# Design review: a minibinder against a Cytophagaceae Dabb family protein

The target is a Dabb family protein from Cytophagaceae.

Target sequence: MLSPISHTAVLKFKPAVSEQEKLEFFKALKNLESISGVQKLEISKQISTKNHFEYFFSMIFDTQEIYDAYSNHSLHNEFVQTYWIPLVEDFMEIDTIKI

Starting binder sequence: QALGEPSPENLEYLRRIIQRGGTGAEFREAFLSILLGPEEAEELRDPMAPHVYQLFGMLSRARNEEDLERALEALRRSKEAAEEAKRELRRR

Structure prediction before any mutation:
Amino acid sequence: MLSPISHTAVLKFKPAVSEQEKLEFFKALKNLESISGVQKLEISKQISTKNHFEYFFSMIFDTQEIYDAYSNHSLHNEFVQTYWIPLVEDFMEIDTIKI
Amino acid sequence: QALGEPSPENLEYLRRIIQRGGTGAEFREAFLSILLGPEEAEELRDPMAPHVYQLFGMLSRARNEEDLERALEALRRSKEAAEEAKRELRRR
């Protein structure tokens, strides 16, 4: 695979999650940019009412191998255990390559 | 050991939820329903969360039979964890 991969997720926080906890979540998410191969991390808030997800983020990986290494990286796994699992109520992920 | 043990059919059902665009919550409900009764699924939602997310990730990235075999083993370990969590709940 020579085309870069765009990894995109949308998420909704659990009802009891405080604004301070959301700020900590996004700070930790931003820190994932330090993992080798993570490019163009974008984090956005949904303004549409077409679905229940509240936030969006995306990042780009040059290859599947780099993406796999990110998925197995200790910082990623720490983020999942410390922030994702405790705070996220629902999510959807979409991985794409350009047409 | 089809009785009481998660099966390849259970795994394929979960994989299909991901493939049809099911959300994380839809996957979680399906996962818990395979391992637990409705009352236990509600009570054990939090203790089981790490297992739900682990399997979701494994199935999302599965590319071959070896990956699916590892995912099935993880689902079976999740059954063991569910049984331990049930015992822990009853002690409290």
């Amino acid at each position: 695979m020579l085309s870069p991969i765009s990894h995109t997720a949308v998420l909704k926080f659990k009802p009891a999650v405080s604004e301070q906890e959301k700020l900590e979540f996004f700070k930790a998410l931003k820190n994932l940019e330090s993992i080798s191969g993570v490019q163009k991390l974008e984090i956005s808030k949904q303004i549409s009412t077409k679905n229940h997800f509240e936030y969006f983020f995306s990042m780009i990986f040059d290859t599947q191998e780099i993406y796999d290494a990110y998925s197995n990286h200790s910082l990623h796994n720490e983020f999942v255990q410390t922030y994702w699992i405790p705070l996220v109520e629902d999510f959807m992920e979409i991985d794409t390559i350009k047409i | 050991q089809a009785l009481g043990e998660p099966s390849p059919e259970n795994l394929e059902y979960l994989r299909r939820i991901i493939q049809r665009g099911g959300t994380g919550a839809e996957f979680r409900e399906a996962f818990l329903s395979i391992l637990l009764g409705p009352e236990e699924a509600e009570e054990l939602r939090d203790p089981m969360a790490p297992h739900v997310y682990q399997l979701f990730g494994m199935l999302s990235r599965a590319r071959n039979e070896e990956d699916l075999e590892r995912a099935l083993e993880a689902l079976r370990r999740s059954k063991e964890a569910a049984e331990e969590a049930k015992r822990e709940l009853r002690r409290r």

All structures and effects on binding described here come from computation, and none has been measured.

## 1. R61L

R61L, in binder helix 3, is predicted to be strongly deleterious. The arginine only grazes target D68, S71 and N72, yet with leucine the binder cannot be placed reliably. A hydrophobic side chain may suit this polar patch poorly. The starting design remains the current lead.

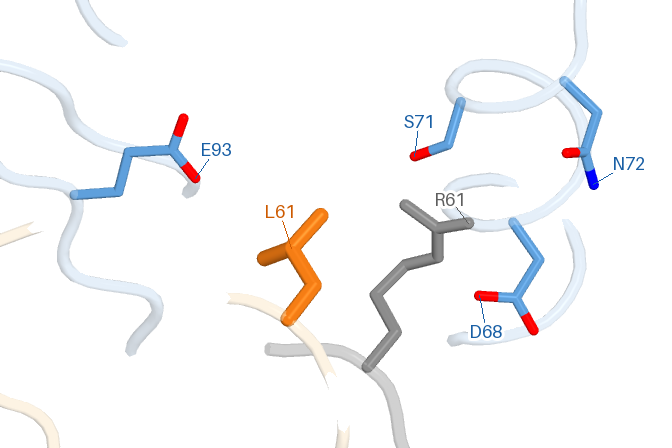
R61L laid onto the earlier pose, with the old side chain in gray, the new one in orange, and target D68, S71, N72 and E93 in blue. Only one of the repeated predictions is pictured each time, with dashes for its possible hydrogen bonds; a bond that most other predictions lack is treated as absent in the text.

## 2. R45N

The calculation strongly disfavors R45N, also in helix 3. Binder R45 has no consistent partner on the target in the current lead, so the contacts do not explain why this candidate lacks a credible bound arrangement.

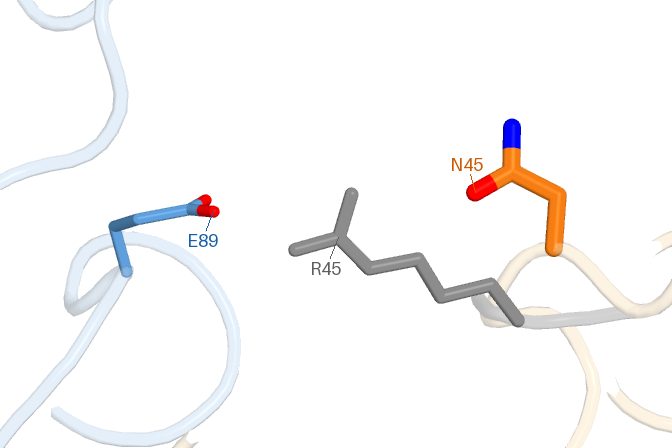
R45N superimposed on the earlier pose, with target E89.

## 3. Y53T

Y53T in helix 3 is predicted to be highly deleterious. The tyrosine rests against target W84 and I85, whereas threonine leaves the binding mode uncertain. Its short, β-branched side chain may fit this surface badly or weaken the binder helix.

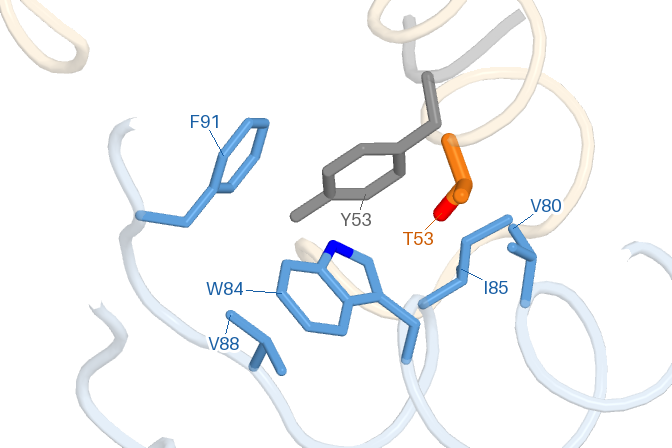
Y53T on the earlier pose, with target V80, W84, I85, V88 and F91.

## 4. D46Y

D46Y, another helix 3 substitution, is heavily disfavored. The aspartate makes only glancing contact with target K14, and the tyrosine candidate yields no dependable complex. Trading a negative charge near that lysine for a bulky ring is a possible cause.

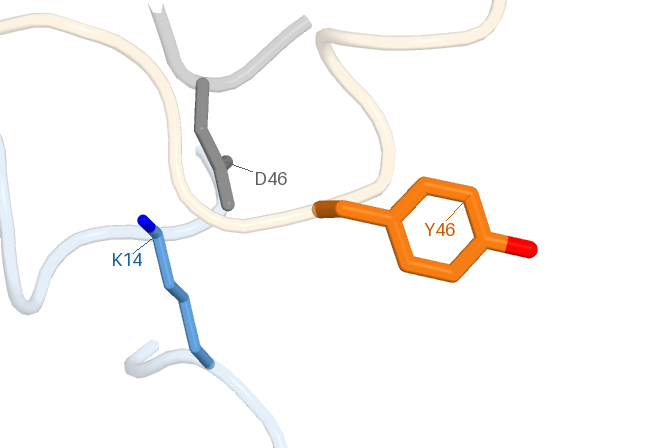
D46Y overlaid on the earlier pose, with target K14.

## 5. R63Y

In a binder loop, R63Y is predicted to be neutral. Tyrosine lies against target Q64, which arginine only brushes, but the closer contact brings no computed advantage. The substitution is not kept.

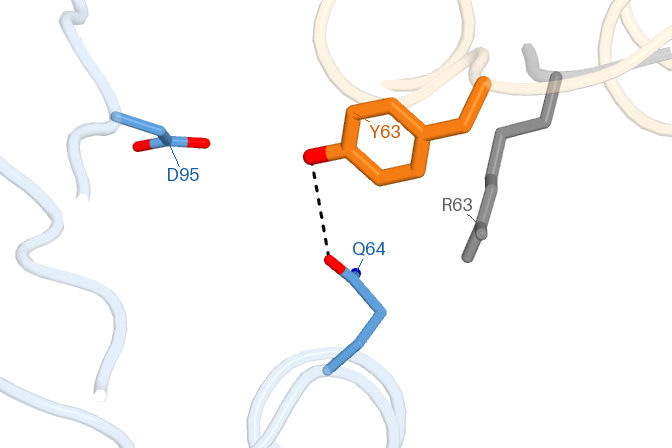
R63Y with target Q64 and D95.

## 6. Y53N

Y53N comes out neutral in the calculation and is not carried forward. Asparagine keeps the packing against target I85 while giving up W84. A ring is therefore dispensable in this background, which suggests that threonine's penalty comes from its shape more than its small size.

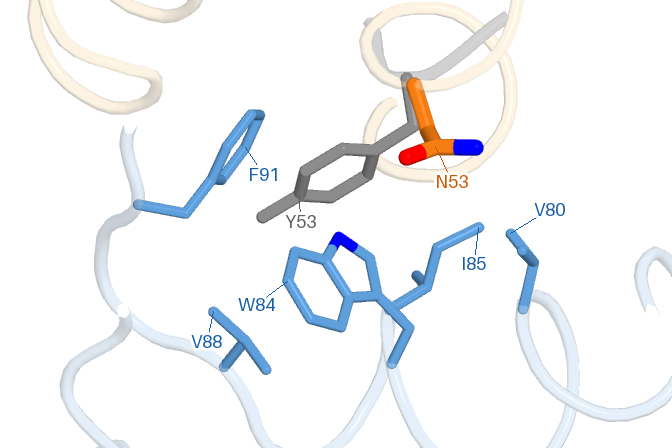
Y53N with target V80, W84, I85, V88 and F91.

## 7. F56Y

F56Y in helix 3 is predicted to be beneficial, and this candidate becomes the current lead. Both rings pack against target F91. The added hydroxyl may suit the partly polar surroundings while preserving aromatic contact, though no new hydrogen bond appears to account for the gain.

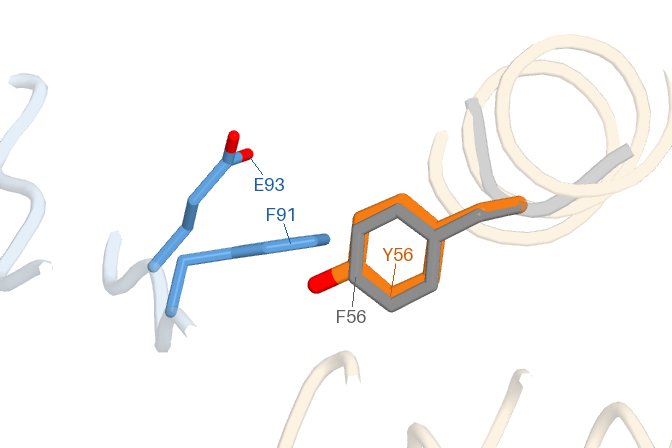
F56Y with target F91 and E93.

## 8. R28M

Against the F56Y lead, R28M in helix 2 is disfavored. Arginine forms a salt bridge with target E89 and a hydrogen bond to its backbone. Methionine can supply neither and holds no stable contact, which probably explains the decline.

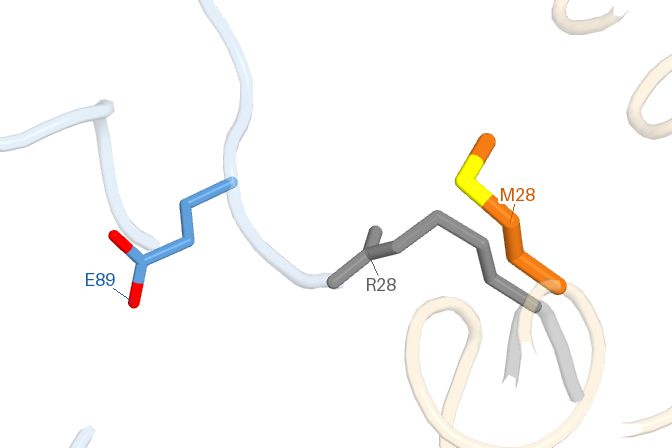
R28M with target E89.

## 9. G57R

The calculation strongly favors G57R in helix 3. Glycine makes no lasting contact, whereas arginine packs against target S71 and hydrogen-bonds to its backbone and to the side chains of S71 and N72. A long side chain rich in donors appears to reach a polar patch that glycine leaves unused. The current lead now carries F56Y and G57R.

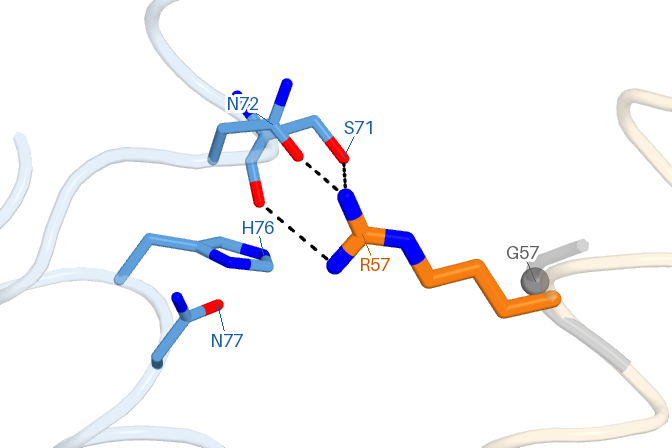
G57R with target S71, N72, H76 and N77.

## 10. Y53W

Y53W is predicted to be deleterious. In the current lead, tyrosine packs against target V80, W84 and I85; tryptophan keeps these and adds F91. However, binder R57 loses a hydrogen bond to target S71, so the larger ring may gain its contact by shifting the helix.

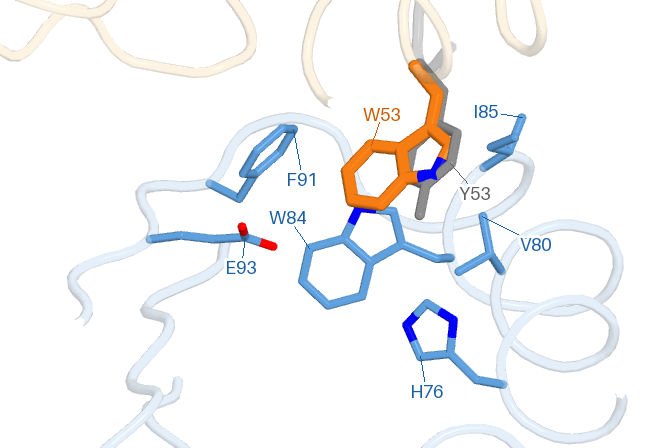
Y53W with target residues including V80, W84, I85 and F91.

## 11. Y56L

Y56L is strongly disfavored by the calculation. Leucine still meets target F91, but a hydrogen bond from binder R57 to target S71 disappears. Hydrophobic contact alone seems insufficient here, and a flat aromatic ring may seat the helix better.

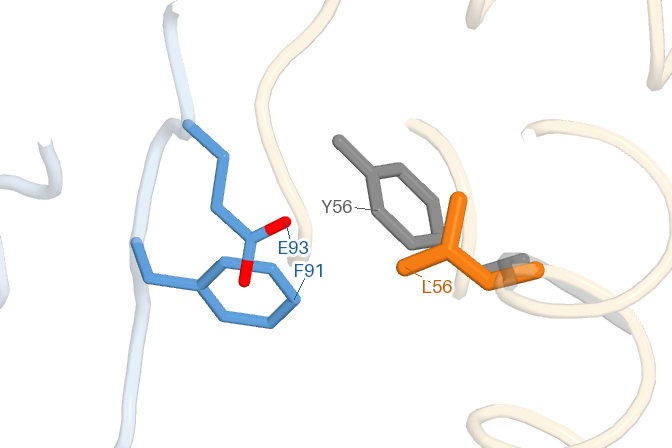
Y56L with target F91 and E93.

## 12. R45N

Applied to the current lead, R45N is predicted to be deleterious. In this background binder R45 forms a salt bridge with target E89, which asparagine does not replace. The salt bridge from binder R28 to E89 also goes, as does the hydrogen bond from binder R57 to target N72. New packing of binder Y53 against target F91 apparently cannot compensate.

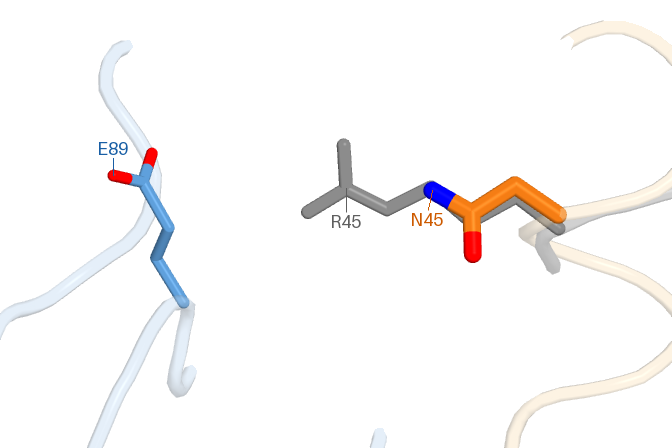
R45N with target E89.

## 13. Y53H

The calculation disfavors Y53H. Histidine retains target V80 and I85 but lets go of W84, and binder R57 loses a hydrogen bond to target S71. Since Y53N gives up W84 at no apparent cost in the starting design, the disturbance of R57 may be the more important change.

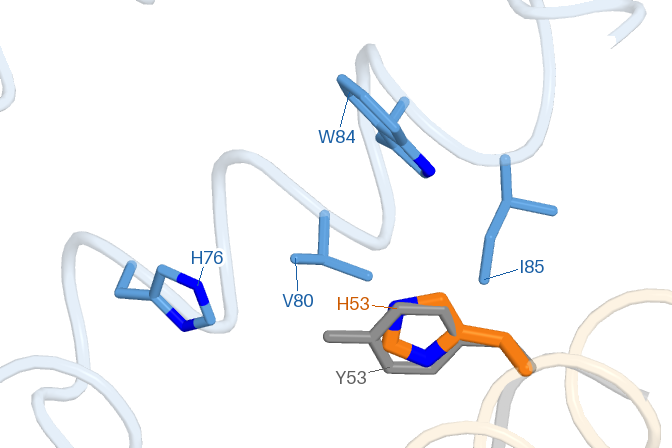
Y53H with target H76, V80, W84 and I85.

## 14. R61T

A deleterious effect is predicted for R61T. In the current lead, arginine forms a salt bridge with target D68. Threonine has no persistent contact, and a hydrogen bond between binder R57 and target S71 is lost too. Together with R61L, this suggests a preference for length and positive charge.

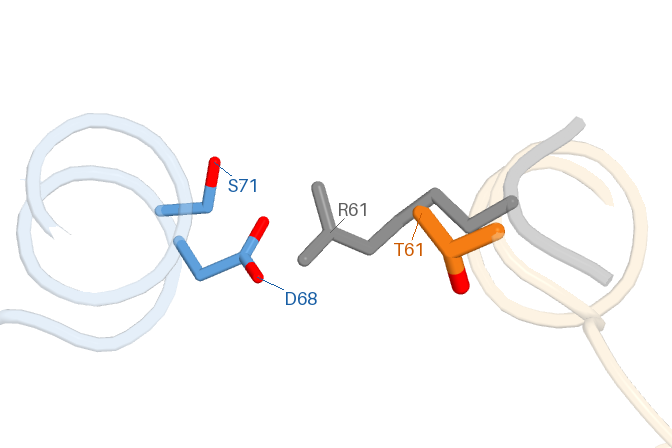
R61T with target D68 and S71.

## 15. A49V

A49V in helix 3 is predicted to be strongly deleterious. Valine presses against target I85, which alanine only skims. Meanwhile, binder R45 loses its salt bridge to target E89, and binder R57 its hydrogen bond to target N72. The extra bulk plausibly pushes the helix away from these partners.

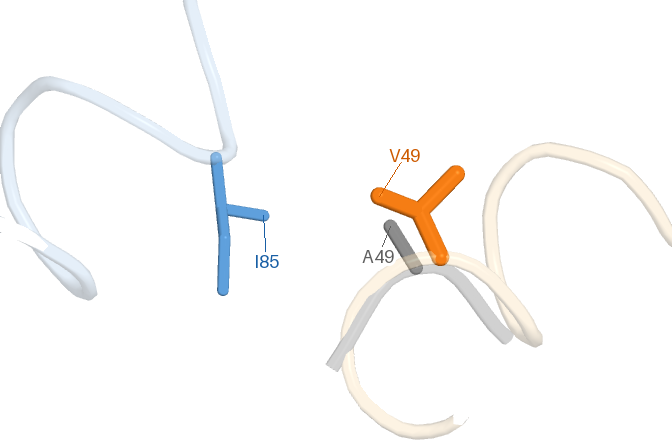
A49V with target I85.

## 16. R57K

R57K is disfavored by the calculation. Lysine exchanges the hydrogen bonds to target S71 and N72 for a salt bridge with target E93, while binder R61 picks up a hydrogen bond to S71. Charge alone does not seem to replace the branched guanidinium group, which can donate in several directions.

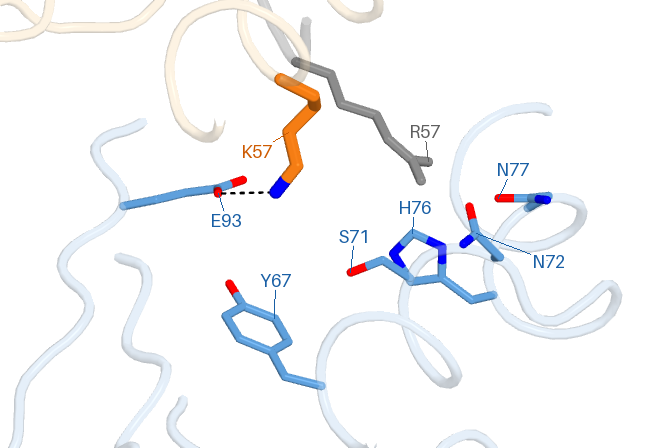
R57K with target residues including S71, N72 and E93.

## 17. R63Q

The loop substitution R63Q is predicted to be deleterious. Glutamine loses arginine's marginal contact with target Q64, and binder R57 loses a hydrogen bond to target S71. With R63Y neutral in the starting design, the local contacts offer little explanation, and the effect may be indirect.

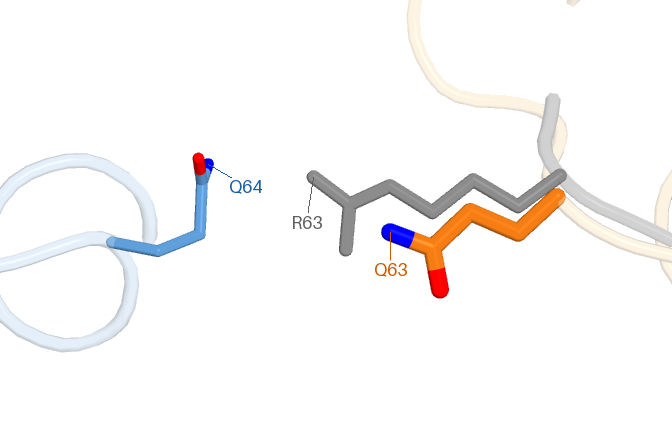
R63Q with target Q64.

## 18. R57L

The calculation heavily disfavors R57L. Leucine cannot reproduce the hydrogen bonds to target S71 and N72 and finds no regular partner. Binder Y53 gains packing against target F91, but binder R45 loses its salt bridge to target E89. The penalty exceeds that of lysine, consistent with a site that prefers long, polar side chains.

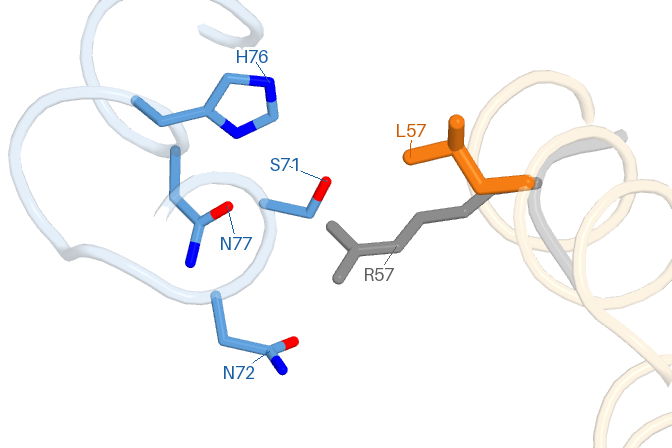
R57L with target S71, N72, H76 and N77.

## Final design and target preferences

The best-ranked design is candidate 9, which carries F56Y and G57R. Its interface is modelled with confidence, and the calculation favors it strongly over the start.

Final binder sequence: QALGEPSPENLEYLRRIIQRGGTGAEFREAFLSILLGPEEAEELRDPMAPHVYQLYRMLSRARNEEDLERALEALRRSKEAAEEAKRELRRR

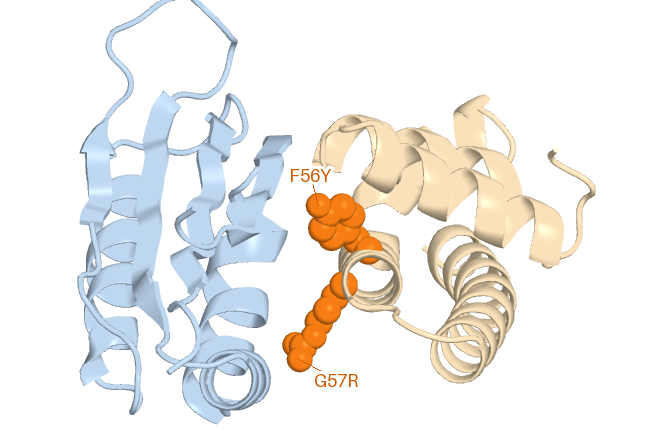
The whole final complex, with the target in pale blue, the binder in pale orange, and the F56Y and G57R side chains as orange spheres.

The predictions favor a binder that combines aromatic packing with long polar side chains along helix 3. At binder position 57, arginine is preferred over lysine, leucine and glycine, apparently for its hydrogen bonds to target S71 and N72. Position 56 favors an aromatic ring against target F91, with tyrosine the best of those tried. At position 53, tyrosine against target V80, W84 and I85 outranks tryptophan and histidine. Asparagine is tolerated there in the starting design but is untested alongside R57.

Around this core, the predictions favor complementary charges: binder R28 and R45 with target E89, binder D46 with target K14, and binder R61 with target D68. Binder T23, G24 and A25 hydrogen-bond to target D90, and G24 pairs with the backbone of target F91. No candidate varies these three positions, so their side-chain preferences remain unknown.

The calculation argues against removing those charges and against threonine at binder position 53, valine at 49, leucine at 56 or 57, and glutamine at 63. Added packing is a poor guide by itself, since candidates that gain it while losing hydrogen bonds from binder R57 are predicted to bind less well.